# Designing an antibody Fv against the protease Prp

An arginine projects from a helix of the target, right beside a tyrosine, and meets the VL loops of the starting antibody. The target is the ribosomal processing cysteine protease Prp from Mycoplasmatota. Every structure and binding outcome here comes from a prediction model, not from measurement.

Target sequence: MTKATFDYQIPESIRFEIVGHAHFAKKGQDIVCSAISTAVFTTLNLLDNILEKEQYQLNSDEQKGIIQYAIKEPHEIVIKIVDNLYRILAMIAEDYPNNLKLTKKIAQN

Starting design: VH: EVQLLESGPGLVKPSQTLSLTCTVSGGSISGSIFSWSWIRQHPGKGLEWIGYISAFGHTNYNPSLKSRVAMSVDTSKNQFSLTLSSVTAADTAVYYCARDYRPMGIIHIWGQGTLVTVSS VL: DIQMTQSPSSLSASVGDRVTIACRASQSIIDHLNWYQQKPGKAPKLLIYAADELQSGVPSRFSGSGSGTDFTLTISSVRPEDFATYFCQQGFVTPITFGQGTKVDIK

Co-folded model of the target and the binder:
């Protein structure tokens, strides 16, 4: 079970985390794992092309299967890119609800 | 705590322009994760989204109203505004301003609403 | 445009009843479905976002489910303060659209 969390609770920032995805390099023929990895890698690569180092923090632990990404003061296009990742993962979770759990958090008022 | 408050005339004559302003307190009109929207509720009908504006002035309007709608934002006054031209009795409604989370269109914080009546 | 259809348009319930409200989208909206409660003379209040995420401060007797086109709001044991009108709303594409509402009355 992979868990993906998209967190908008902190003002002026976006965070997302993918947990339980232990082998970005590959580990067998899990189609769902490959689809998740492709979506995440495509997104990270695109963000790397757009964001300056000072705008984000990326923490990853390949052995534990953790990716944590935080963006400070994202521009409009960055929000669309992160939302696109969310939408792709939501489509995967709809078809494979036992393989991917997706969560979105917004602030109280 | 963020709060939104609609202001403007409660009575507008047919063919005139309806103008409303939303004042934001407890927070600023800033950042790109939010959009600032207008929604209306007709008597005996449900909710109708009018459109939104970003802190940077980027707009998106309901196609059913697009020819008559304009929105603006004034970040120095912490306000955003709606105009609706050529009104008829069909535009009588309670008008809400709101702050949305742009992703997933989540209408998070609503103003209290203001009734606008279009009548001779 | 995505049309949102709620059923029923109204219902009567006794305190303690389980209440379910359905919402159907005319095309897939994935999980981009939000639920609102509106009491007379008040603005709508966000209850549930992203189909099943309970907004902070909303009682746990409220829950949402569904994905794609078919969604449900459930009140596990209705209380006197839950008699209100409920709206679903899709946030997948503009224009943003709402269901017509479901009025929940006391029996």
């Amino acid at each position: 079970m992979t868990k993906a969390t998209f967190d908008y609770q902190i003002p002026e920032s976006i965070r997302f985390e993918i947990v339980g995805h232990a082998h970005f390099a590959k580990k067998g023929q899990d189609i769902v794992c490959s689809a998740i990895s492709t979506a995440v890698f495509t997104t990270l690569n695109l963000l790397d092309n757009i964001l300056e180092k000072e705008q984000y923090q990326l923490n990853s632990d390949e052995q534990k299967g953790i990716i944590q990404y935080a963006i400070k003061e994202p521009h409009e296009i960055v929000i669309k890119i992160v939302d696109n990742l969310y939408r792709i993962l939501a489509m995967i979770a709809e078809d494979y609800p036992n393989n991917l759990k997706l969560t979105k958090k917004i602030a109280q008022n | 705590e963020v709060q939104l408050l609609e202001s403007g005339p409660g009575l507008v004559k047919p063919s005139q322009t309806l103008s409303l302003t939303c004042t934001v307190s407890g927070g600023s009109i800033s950042g790109s994760i939010f959009s600032w929207s207008w929604i209306r509720q007709h008597p005996g009908k449900g909710l109708e989204w009018i459109g939104y504006i970003s802190a940077f002035g980027h707009t998106n309007y309901n196609p059913s109203l697009k020819s008559r709608v304009a929105m603006s934002v004034d970040t120095s006054k912490n306000q955003f505004s709606l105009t609706l031209s050529s009104v008829t009795a069909a535009d009588t409604a309670v008008y809400y301003c709101a702050r949305d989370y742009r992703p997933m269109g989540i209408i998070h914080i609503w103003g209290q609403g203001t009734l606008v009546t279009v009548s001779s | 445009d995505i049309q949102m259809t709620q059923s029923p348009s109204s219902l009567s319930a006794s305190v303690g009843d389980r209440v379910t409200i359905a919402c159907r989208a005319s095309q897939s909206i994935i999980d981009h479905l939000n639920w609102y409660q509106q009491k007379p003379g008040k603005a709508p209040k966000l209850l549930i976002y992203a189909a099943d995420e309970l907004q902070s401060g909303v009682p746990s007797r409220f829950s949402g489910s569904g994905s794609g086109t078919d969604f449900t709001l459930t009140i596990s044991s209705v209380r006197p303060e839950d008699f209100a009108t409920y709206f679903c709303q899709q946030g997948f594409v503009t224009p943003i659209t709402f269901g017509q509402g479901t009025k929940v009355d006391i029996k």

Binder residues carry the prefix VH or VL, and unprefixed residues are the target's. Numbering runs sequentially along each chain, without an antibody scheme. Each step alters the template, the best design so far.

1. What does VH H108V + VL F92Q do? The CDR-H3 histidine lies against I106 and A107 and hydrogen-bonds to the A107 backbone, while the CDR-L3 phenylalanine rests on R87. The variant is expected to be a far weaker binder. Valine only grazes its neighbours, glutamine trades packing for an added hydrogen bond to R87, and contacts loosen elsewhere. Losing either ring could be responsible.

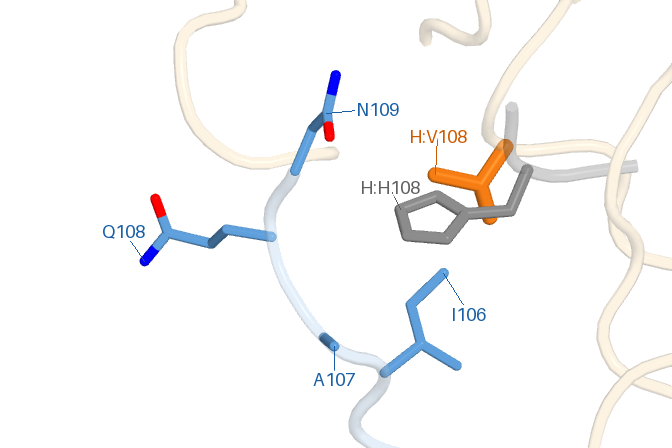
VH H108V beside I106 to N109, with the old side chain gray, the new one orange and the target's residues blue. The close-ups each come from a single predicted structure, whose polar contacts are dashed; a bond that most other predictions lack is treated as absent in the text.

2. How does VH S30L + VL S28K fare, when these CDR1 serines just brush E12 and E94, respectively? It is about level by the score, and the template stays. Leucine still only brushes E12 and lysine finds no lasting partner, suggesting that both positions are peripheral.

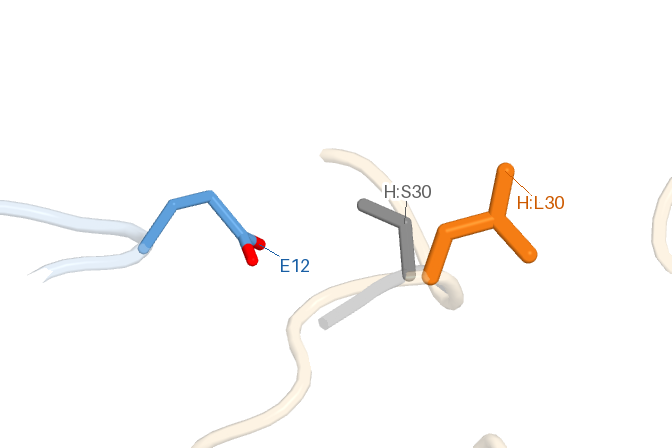
VH S30L near the target's E12.

3. What follows from VH Y101L + VL S56T? The CDR-H3 tyrosine contacts Y8 and I106 and bonds to the Y8 and A107 backbones, while the CDR-L2 serine hydrogen-bonds to Q108. The result is inferior by the score. Both replacements keep the packing without the hydrogen bonds, a plausible cost that cannot be assigned to either alone.

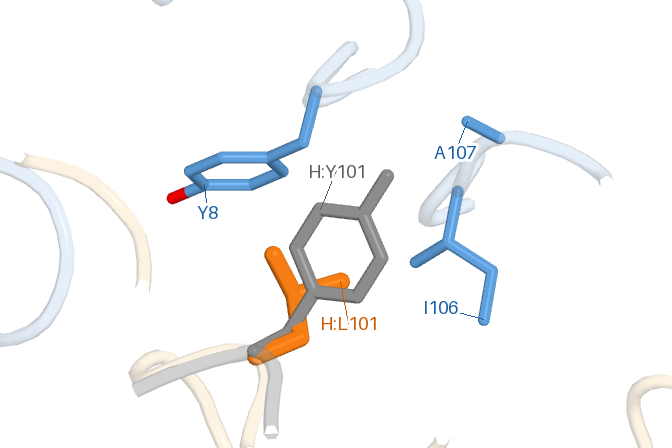
VH Y101L with Y8, I106 and A107.

4. What about VH G31E + VL Q55L? The CDR-H1 glycine scarcely reaches E12, and the CDR-L2 glutamine bonds to the A107 backbone. This design is expected to be a stronger binder and becomes the template. Leucine settles against I106, glutamate meets E12 despite their like charges, and VH F56 gains contact with H75 and E76. Added nonpolar packing may outweigh the repulsion and the lost bond.

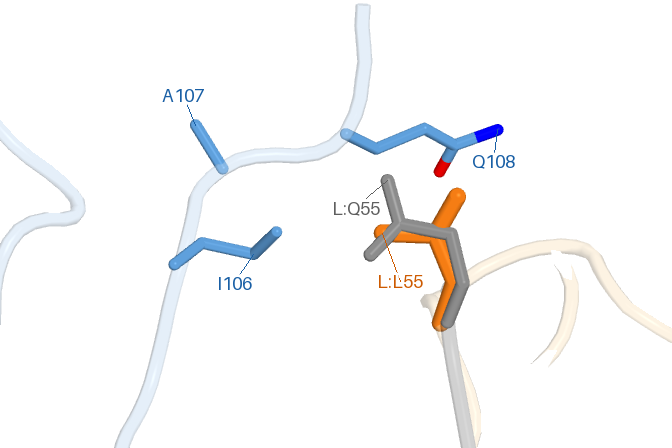
VL Q55L with I106, A107 and Q108.

5. How does the template take VH S32L + VH R102K? The CDR-H1 serine bonds to the P74 backbone, while the CDR-H3 arginine forms a salt bridge with E76 and touches I79. A weaker binder is expected. Leucine lies on E73 and P74 without the bond, and lysine hardly reaches E76 or I79, so either lost polar link may matter.

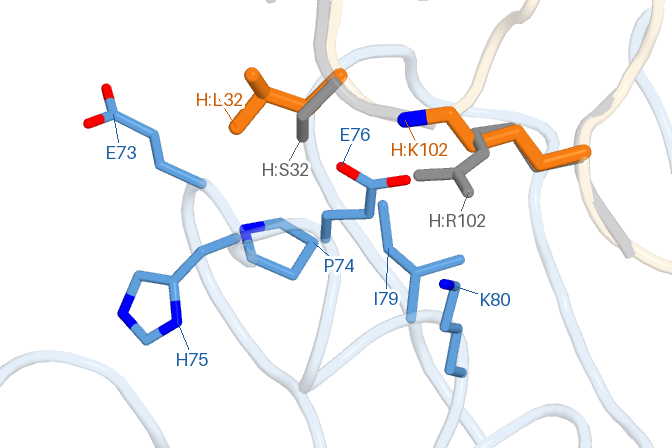
VH S32L + VH R102K near E73, P74, E76 and I79.

6. What happens with VH Y101W + VL Y49K? The VH tyrosine touches Y8, I106 and A107, while the VL framework tyrosine lies along K104 and I106 and bonds to their backbones. By the score, the pair is far inferior. The antibody adopts another pose, where neither new residue keeps a target contact. Tryptophan's bulk or lysine's charge near K104 may disrupt the original fit.

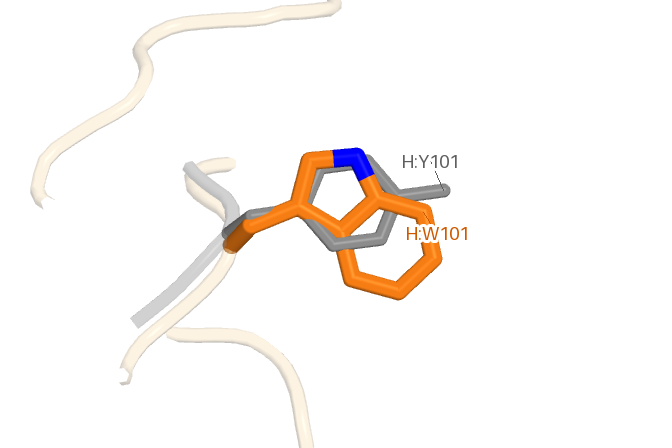
VH Y101W, with the old binder overlaid on the new pose and no target residue close enough to draw.

7. Where does VL S28N + VL Y49E lead, given that the serine skims E94 and the tyrosine holds K104 and I106? The design is expected to be a much weaker binder. The pose shifts again, leaving both new residues without steady partners. Removal of the VL Y49 ring, shared with step 6, is the likely cause.

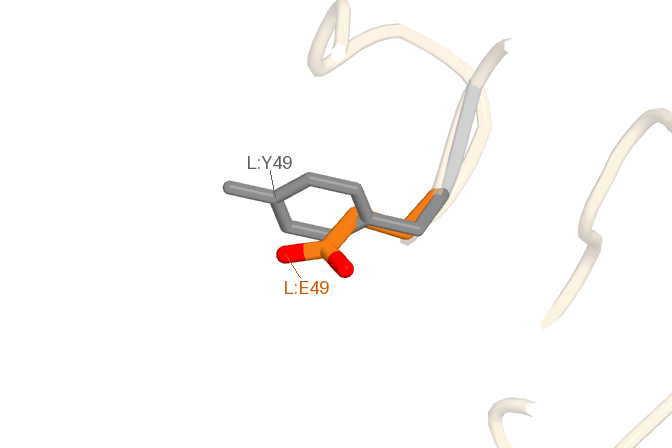
VL Y49E, with the old binder overlaid on the new pose and no target residue within drawing range.

8. What comes of VL Y49F + VL S56D? The tyrosine bonds to the K104 and I106 backbones, and the serine to Q108. Predicted binding is about unchanged, so the template stands. Those bonds disappear, but phenylalanine still covers K104 and I106, and aspartate touches Q108. The ring at VL 49 thus seems to matter more than its hydroxyl.

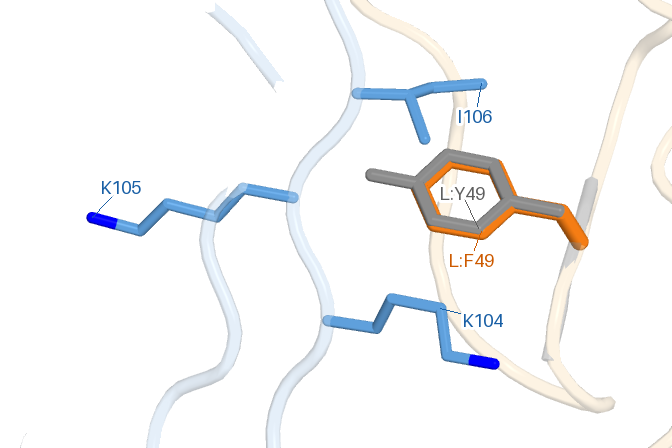
VL Y49F with K104, K105 and I106.

9. How does VH I33L + VL F92Y compare? The CDR-H1 isoleucine contacts I14 and P74, while the phenylalanine rests on R87 and bonds to it through the VL backbone. The variant is superior by the score, and both changes carry forward. Leucine reaches Y8, I14 and I79, tyrosine preserves the R87 contacts, and VH S32 gains bonds to E12. A snugger hydrophobic fit may contribute, though neither change is isolated.

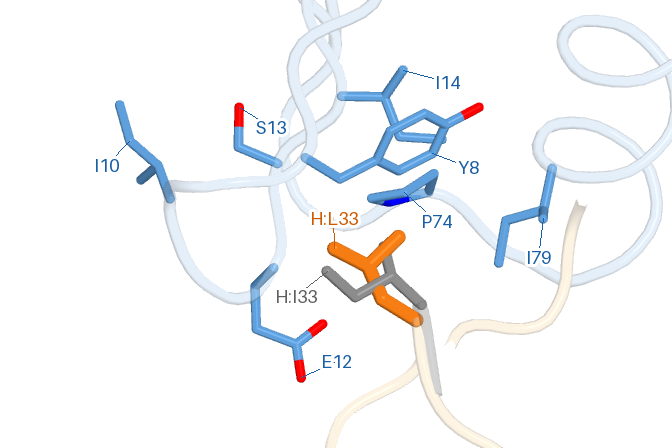
VH I33L among Y8, I14, P74 and I79.

10. What is the effect of VH H108T + VL D31N? The histidine now sits against Q108, and the CDR-L1 aspartate touches and hydrogen-bonds to Y86. A far weaker binder is expected. The antibody cannot be placed reliably, so there are no contacts to explain the result.

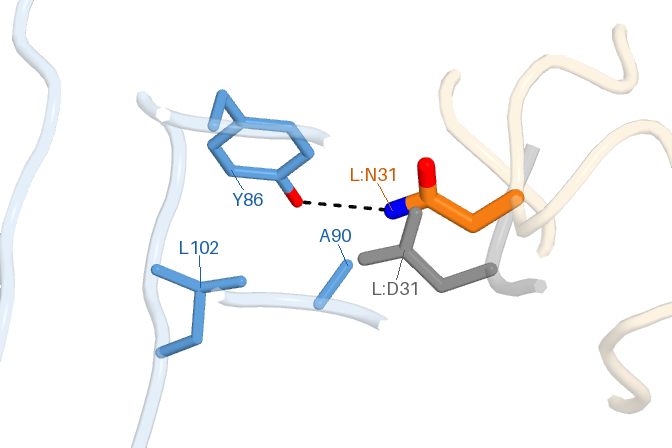
VL D31N with Y86, A90 and L102.

11. What does VH L33I + VL Y92R bring, when the leucine contacts Y8, I14 and I79 and the tyrosine lies on R87? The score rates it far inferior. Isoleucine loses I79, and arginine puts a positive charge next to R87, which also loses contact with VL I30. Repulsion probably compounds the poorer packing.

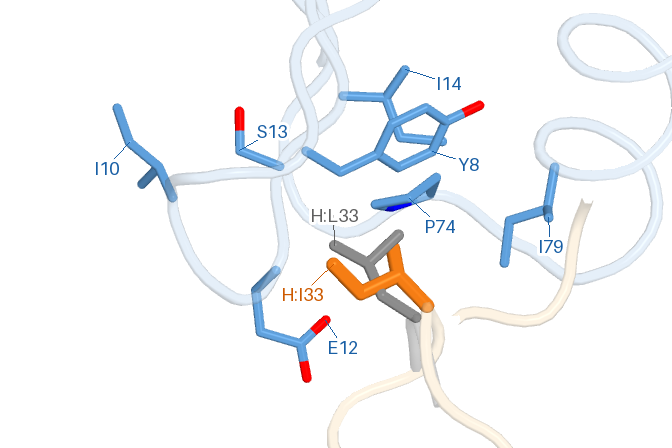
VH L33I among Y8, I14 and I79.

12. How does VH S30D + VL D31L turn out? The serine grazes E12, and the original VL aspartate bonds to Y86. This variant is expected to be a much weaker binder. Neither replacement holds a contact, and VL E53 loses its bond to the K104 backbone. Since VH 30 tolerates leucine in step 2, losing Y86 is the likelier cause, though an acid near E12 could also hurt.

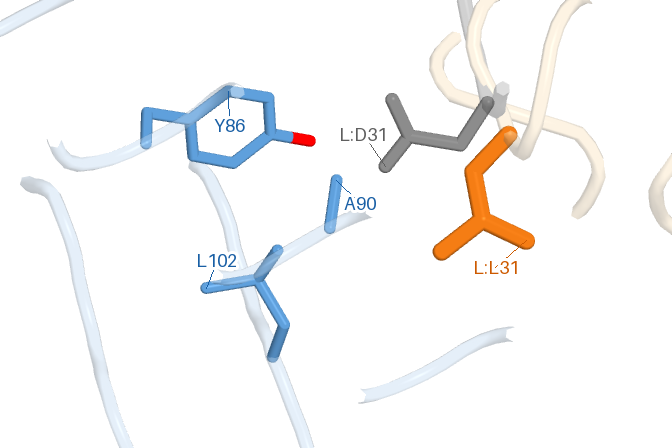
VL D31L with Y86, A90 and L102.

13. What of VH L33Y + VL Y92L, which replaces the leucine among Y8, I14 and I79 and the tyrosine on R87? It is far inferior by the score. The new tyrosine bonds to the Y8 and I10 backbones but leaves I14, while the new leucine still contacts R87. The contacts give no clear explanation, though excess bulk at VH 33 or the missing VL 92 ring is plausible.

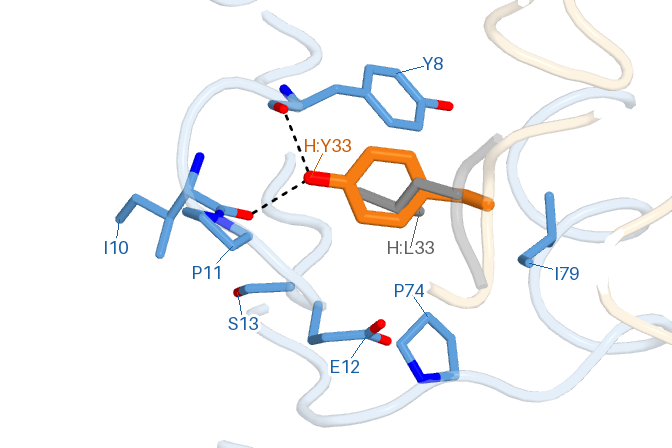
VH L33Y with Y8, I10, E12 and I79.

14. What results from VH Y101L + VH H108D? The tyrosine touches Y8, I106 and A107, and the histidine Q108. The design is expected to be a far weaker binder. No dependable pose emerges, leaving the cause uncertain, although steps 1 and 10 also remove this histidine and fare badly.

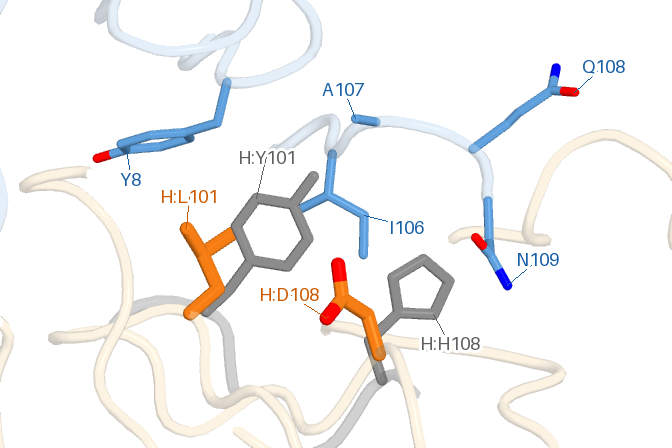
VH Y101L + VH H108D with Y8 and I106 to N109.

15. How does VH S32R + VL H32E perform? The serine bonds to E12 and the P74 backbone, and the CDR-L1 histidine lies against Y86 and R87. A stronger binder is expected, and it becomes the template. Arginine forms a salt bridge with E12 and stretches along E73 and P74, while glutamate pairs with R87 despite nearby D83. CDR-H1 also gains contact with P11. Complementary charge at either site probably helps.

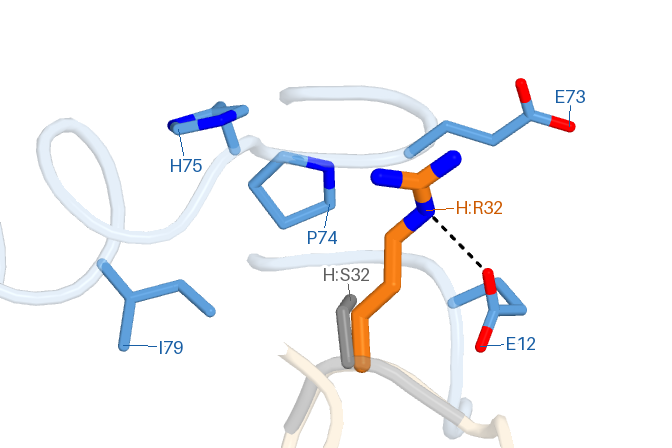
VH S32R with E12, E73 and P74.

16. What does VH Y101L + VL S28G yield? The tyrosine contacts Y8 and I106 and bonds to the A107 backbone, while the serine skims E94. The score is about even, and the template is retained. Leucine keeps the packing, glycine has no steady contact, and VH P103 reaches I79. The tyrosine's bond looks dispensable here, casting suspicion on the accompanying changes in steps 3 and 14, although those templates differ.

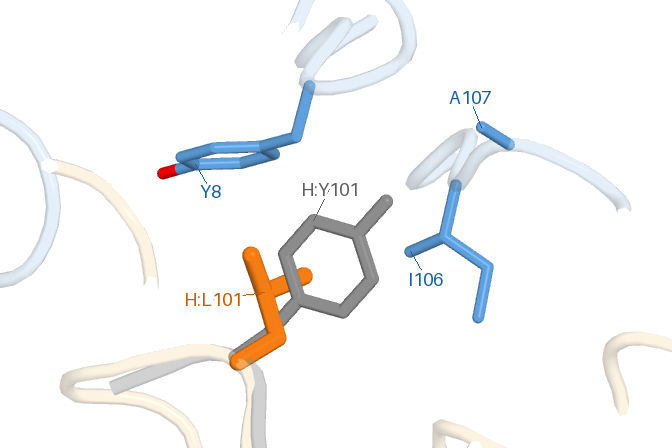
VH Y101L beside Y8, I106 and A107.

The best design comes from step 15 and is expected to be a far stronger binder than the start, with a confidently predicted interface. It carries VH G31E + VH S32R + VH I33L + VL H32E + VL Q55L + VL F92Y.

Final design: VH: EVQLLESGPGLVKPSQTLSLTCTVSGGSISERLFSWSWIRQHPGKGLEWIGYISAFGHTNYNPSLKSRVAMSVDTSKNQFSLTLSSVTAADTAVYYCARDYRPMGIIHIWGQGTLVTVSS VL: DIQMTQSPSSLSASVGDRVTIACRASQSIIDELNWYQQKPGKAPKLLIYAADELLSGVPSRFSGSGSGTDFTLTISSVRPEDFATYFCQQGYVTPITFGQGTKVDIK

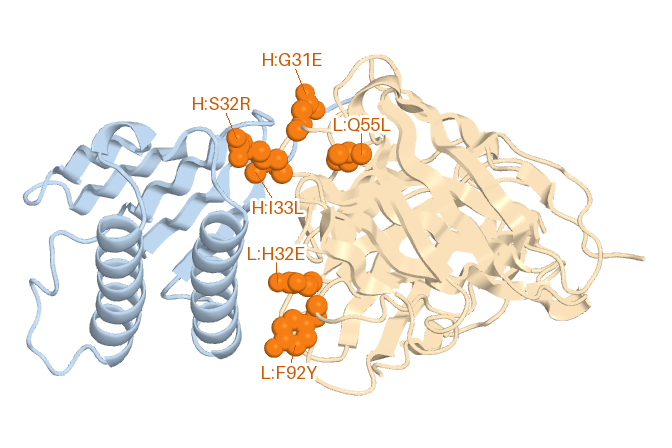
The final complex, with the target pale blue, the binder pale orange and side chains that differ from the start as orange spheres.

Because the changes come in pairs, this target's preferences at single positions are inferences. Along the helix bearing Y86 and R87, the predictions favor aspartate at VL 31, glutamate at VL 32 and an aromatic ring at VL 92. From K104 to the end of the target, they favor tyrosine or phenylalanine at VL 49, leucine at VL 55 and histidine at VH 108, with tyrosine at VH 101 or, in the final template, leucine. Around Y8, E12 and I14, they favor arginine at VH 32 and leucine at VH 33.

The predictions argue against a charge at VL 49, a positive residue facing R87, a bulky ring at VH 33, and replacing VL D31 or VH H108.